# Nanobody Design Against an EF-Hand Protein

The target is an EF-hand domain-containing protein from Gammaproteobacteria.

Target sequence: MNTAKKYYKHPAESDLGKGNVLMEARGEKIVRQVEIYGLRVVWADATGQSDDRFALADQPLSFFDFDEDDEISAREFESAWKKARDASGTP

Starting nanobody, numbered sequentially: ELQLVESGGGLVQAGGSLTVSCAASGFTFSTYILGWSRQAPGKERELVAGISFRGSAEYADTVKGRFTISRDNAKNTLYLQMNSLKPEDTAMYYCARSDHYNIWSLAGVYWGQGTQVTVSG

All structures and outcomes here are computed predictions, untested by experiment.

## 1. R97L

Problem: Gain, loss or no change from R97L in CDR3?

Solution: No change is predicted. Binder Arg97 only grazes target Asp15, so there seems little to lose when leucine makes no lasting contact. The starting design stays.

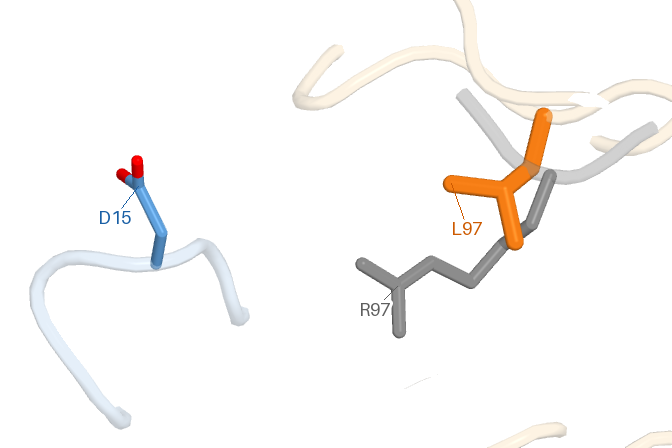
R97L beside target Asp15, with the old side chain gray, the new one orange and the target blue. Dashes in these pictures mark polar contacts in a single prediction; the text counts only contacts that most of the models share.

## 2. Y110H

Problem: Does Y110H in CDR3 render the binder less effective?

Solution: No; it is modelled as about equally effective, and the swap is dropped. Binder Tyr110 hydrogen-bonds to and rests against target Asp15, whereas histidine makes no lasting contact. That bond appears dispensable.

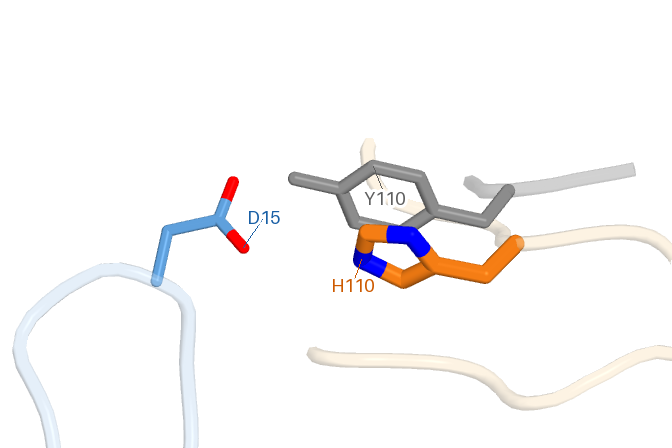
Y110H beside target Asp15.

## 3. E58M and H100Q

Problem: Would you expect E58M in CDR2 and H100Q in CDR3 to help engage the target?

Solution: No, predicted engagement seems unaffected. Binder Met58 lies against target Phe63, as glutamate does. Binder Gln100 turns a glancing contact with target Arg53 into packing and a hydrogen bond to its backbone, without evident benefit. Neither swap is kept.

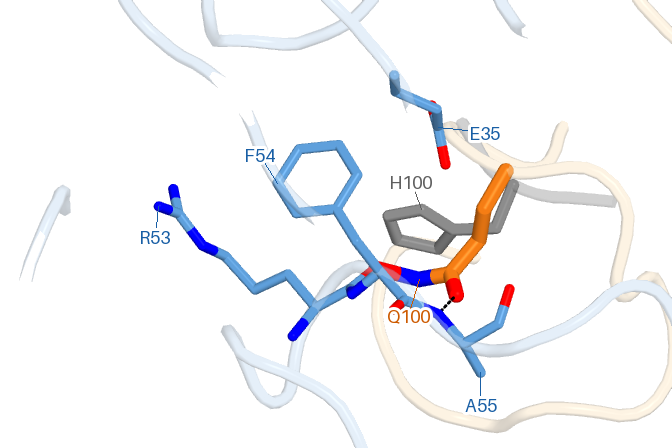
H100Q near target Arg53, Phe54 and Ala55.

## 4. F27K

Problem: Should F27K in CDR1 go into the affinity-maturation round?

Solution: Optional; predicted binding seems unaffected, and it is left out. Binder Phe27 only brushes target Glu13, and lysine forms no lasting pair with it despite their opposite charges.

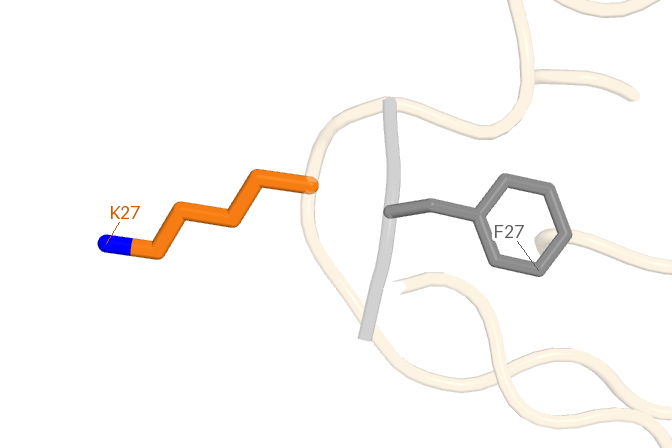
F27K, with the old binder superimposed on the new pose.

## 5. Y101W

Problem: Gain, loss or no change from Y101W in CDR3?

Solution: No change is expected. Both rings nestle against target Val21, Met23, Ala57 and Phe64, although tryptophan loses contact with target Glu35 and a backbone hydrogen bond to target Asp58. Covering this hydrophobic patch may be what counts. Tyrosine stays.

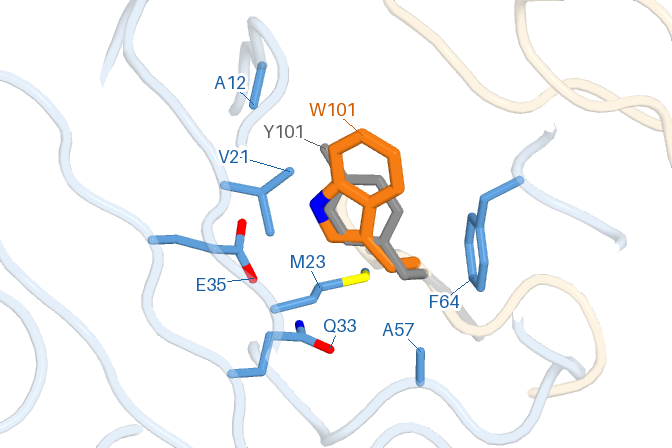
Y101W among target Val21, Met23, Ala57 and Phe64.

## 6. I33Q, A57V and Y101K

Problem: Do I33Q in CDR1, A57V in CDR2 and Y101K in CDR3 render the binder less effective?

Solution: Yes, far less effective by prediction, so all are discarded. The variant cannot be placed reliably, leaving its contacts unknown. Binder Ile33 normally covers target Phe63 and Phe64, while binder Ala57 hardly reaches the target. Polar replacements for binder Ile33 and Tyr101 plausibly spoil hydrophobic packing, but no swap can be blamed alone.

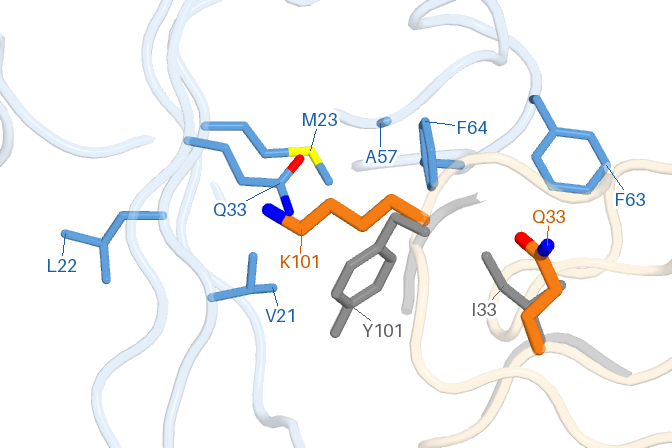
Y101K and I33Q, overlaid on the earlier pose, near target Val21, Met23, Phe63 and Phe64.

## 7. H100S

Problem: Would you expect H100S in CDR3 to help engage the target?

Solution: Yes, it is predicted to help, and this becomes the best design so far. Like histidine, serine only skims target Arg53, and it also brushes target Ala55. Elsewhere, binder Arg97 gains a salt bridge to target Asp15 and binder Tyr32 a hydrogen bond to target Ser14's backbone, while binder Asn102 loses one to target Leu56. The smaller residue may let the loops settle differently.

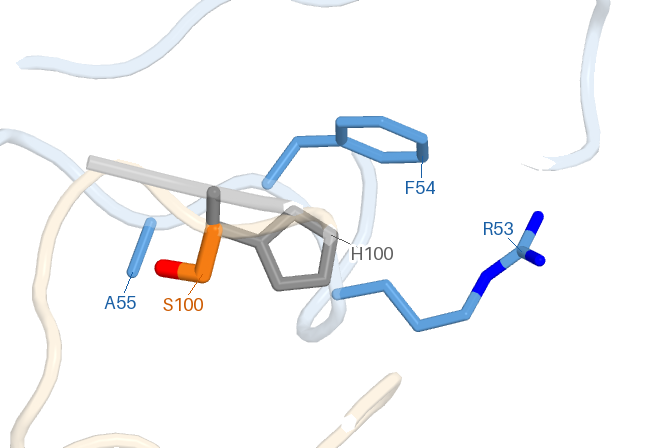
H100S near target Arg53, Phe54 and Ala55.

## 8. T31I and Y32H

Problem: Should T31I and Y32H in CDR1 go into the affinity-maturation round?

Solution: Yes; together they boost predicted binding and are kept. Binder Ile31 spans target His10, Pro11 and Ala12, where threonine meets only the proline. Binder His32 still hydrogen-bonds to target Glu13, though the bond to target Ser14 and binder Arg97's salt bridge disappear. Broader nonpolar packing may outweigh those losses, but neither swap is tested alone.

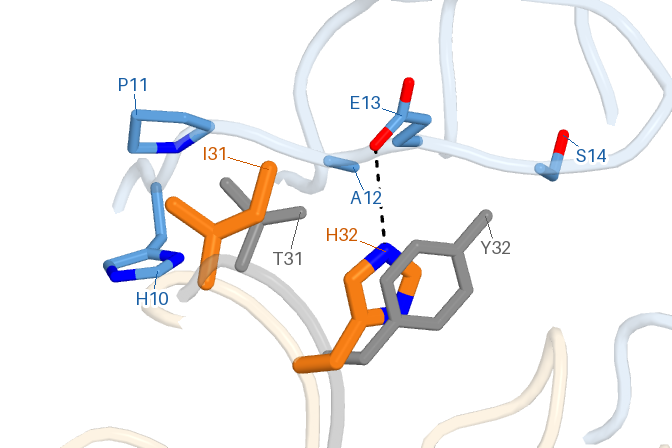
T31I and Y32H along target His10 through Ser14.

## 9. I31K, R54E and I103S

Problem: Gain, loss or no change from I31K in CDR1, R54E in CDR2 and I103S in CDR3?

Solution: A large predicted loss; none is kept. Binder Lys31 reaches only target Pro11. R54E removes a salt bridge to target Asp70 and a hydrogen bond to target Asp65's backbone, putting negative charge beside these acids. Binder Ser103 trades packing against target Gln59 and Phe63 for hydrogen bonds to target Asp58 and Gln59. Repulsion and lost packing could both contribute.

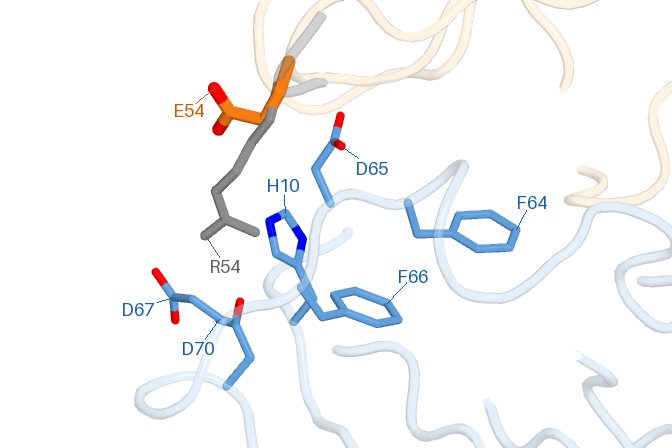
R54E near target Asp65, Asp67 and Asp70.

## 10. A57G, S100E and I103V

Problem: Do A57G in CDR2, with S100E and I103V in CDR3, render the binder less effective?

Solution: Yes, predicted binding is much poorer, and all are dropped. No dependable complex emerges to explain why. Glycine might loosen CDR2, glutamate adds charge near an already acidic target, and valine might shorten binder Ile103's reach to target Gln59 and Phe63.

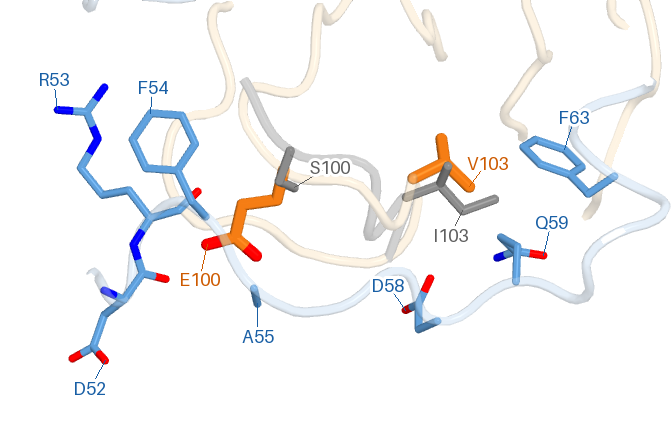
I103V and S100E, overlaid on the earlier pose, near target Arg53, Asp58, Gln59 and Phe63.

## 11. E58Q, S98L and S105N

Problem: Would you expect E58Q in CDR2, with S98L and S105N in CDR3, to help engage the target?

Solution: Yes, the trio is predicted to help and joins the best design so far. Binder Gln58 sheds a negative charge, stays against target Phe63 and hydrogen-bonds to target Gln59, as binder Ile103's backbone now does too. Binder Leu98 makes no lasting contact, and binder Asn105 only grazes target Asp52 and Ala55. Binder Asp99 also loses its contacts with target Ser14 and the like-charged Asp15. New bonds and less repulsion may explain the shared gain.

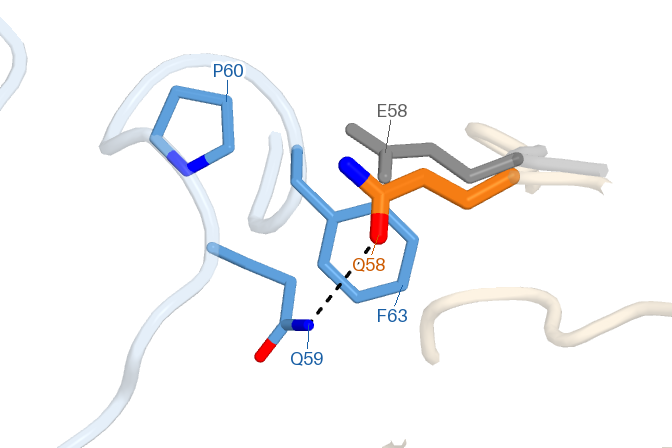
E58Q beside target Gln59, Pro60 and Phe63.

## 12. I33L, R54N and S100W

Problem: Should I33L in CDR1, R54N in CDR2 and S100W in CDR3 go into the affinity-maturation round?

Solution: No; together they severely undermine predicted binding and are rejected. The variant's placement is uncertain, so any explanation is tentative. Asparagine cannot reproduce binder Arg54's salt bridge to target Asp70, leucine may fit target Phe63 and Phe64 differently, and tryptophan may crowd CDR3.

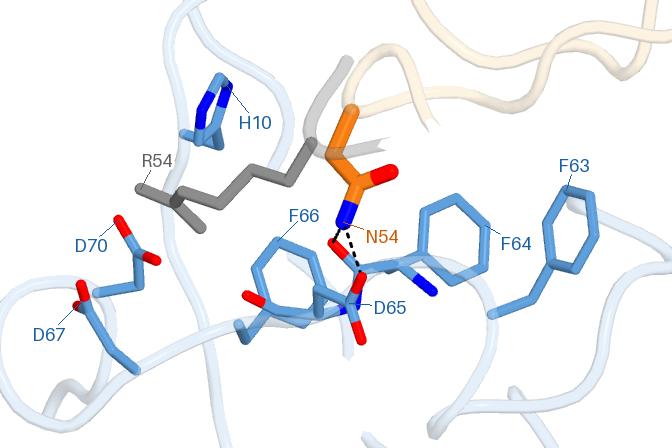
R54N near target Asp65, Asp67 and Asp70.

## 13. H32Q and F53W

Problem: Gain, loss or no change from H32Q in CDR1 and F53W in CDR2?

Solution: No change is predicted, and neither is adopted. Binder Gln32 replaces packing against target Glu13 with a hydrogen bond to its backbone. Binder Trp53 retains phenylalanine's contacts with target His10, Phe64 and Phe66 and adds hydrogen bonds, while binder Gln58 loses its bond to target Gln59. Either aromatic seems acceptable here.

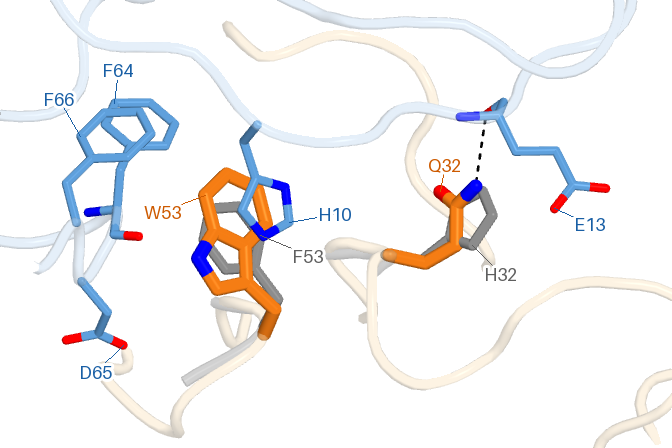
F53W and H32Q near target His10, Glu13, Phe64 and Phe66.

## 14. F27Y and I33M

Problem: Do F27Y and I33M in CDR1 render the binder less effective?

Solution: No; it is computed to be about equally effective, and neither is kept. Target Glu13 gains a hydrogen bond from binder Tyr27 and a salt bridge from binder Arg97, but loses its bond to binder Thr28's backbone. Binder Met33 keeps target Phe64 but loses Phe63, and binder Ile31 packs less widely. Gains and losses may cancel.

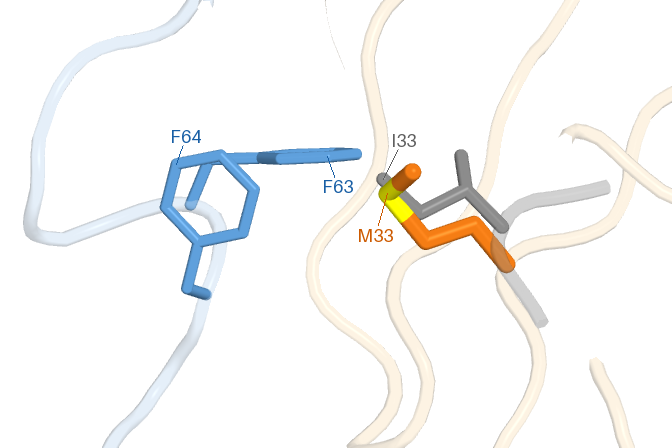
I33M beside target Phe63 and Phe64.

## 15. S100W and I103Q

Problem: Would you expect S100W and I103Q in CDR3 to help engage the target?

Solution: No, they are predicted to hinder engagement greatly and are discarded. No trustworthy bound arrangement is found. Tryptophan may be too bulky to replace binder Ser100, and polar glutamine may suit target Phe63 less than binder Ile103 does. Their effects cannot be separated.

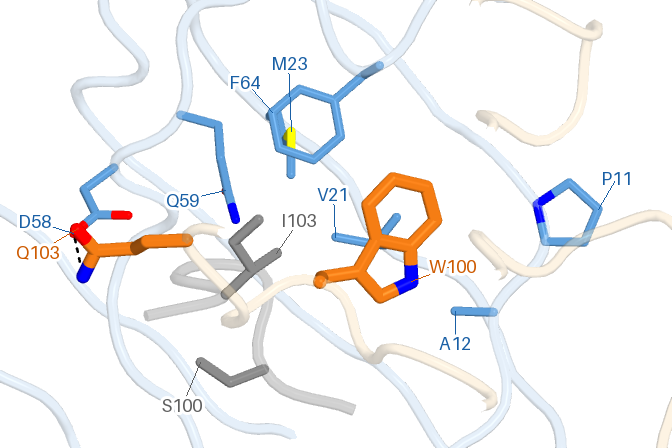
S100W and I103Q with target Val21, Met23, Asp58, Gln59 and Phe64.

## 16. I51E and Y101I

Problem: Should I51E in CDR2 and Y101I in CDR3 go into the affinity-maturation round?

Solution: No; they sharply weaken predicted binding and are left out. Binder Ile101 merely brushes target Gln33, abandoning the hydrophobic patch that tyrosine covers, which suggests that hydrophobicity without a broad ring is insufficient. Binder Ile51 has only a faint contact with target Phe63 to lose, but glutamate there could disturb the nanobody itself.

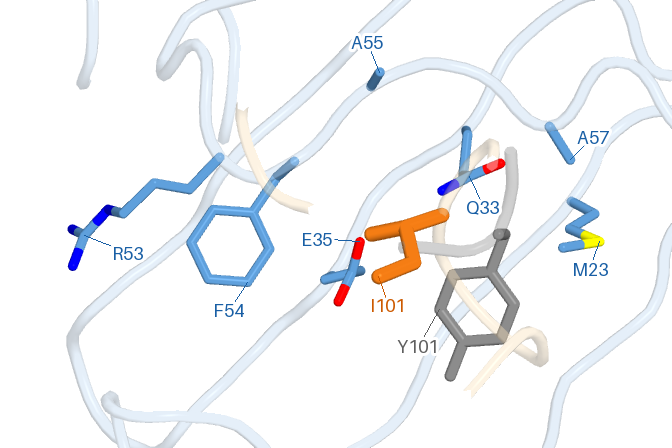
Y101I near target Met23, Gln33, Glu35 and Ala57.

## What this target wants

The best design overall carries T31I, Y32H, E58Q, S98L, H100S and S105N, and is predicted to bind far better than the starting nanobody.

Final sequence: ELQLVESGGGLVQAGGSLTVSCAASGFTFSIHILGWSRQAPGKERELVAGISFRGSAQYADTVKGRFTISRDNAKNTLYLQMNSLKPEDTAMYYCARLDSYNIWNLAGVYWGQGTQVTVSG

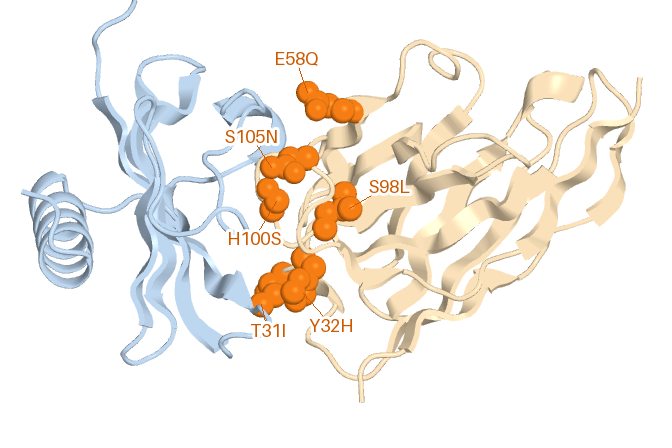
The final complex, with the target pale blue, the binder pale orange and changed side chains as orange spheres.

The predictions favor a hydrophobic center. On the binder, that means an aromatic at 101 over target Val21, Met23, Ala57 and Phe64, another at 53 against target His10, Phe64 and Phe66, and isoleucines at 33 and 103 beside target Phe63. Polar partners surround it: binder Thr28 meets target Glu13, binder Ser52 and Ser56 meet target Asp65, and binder Arg54 pairs with target Asp70.

They also favor a small serine at binder position 100, the only gain traced to a single swap. Nonpolar Ile31 and neutral Gln58 on the binder belong to favorable combinations.

The changes to avoid, all inferred from combined swaps, are losing the binder's ring at 101, removing its positive charge at 54, replacing Ile103, and placing tryptophan or glutamate at 100. Extra hydrogen bonds do not reliably improve predicted binding.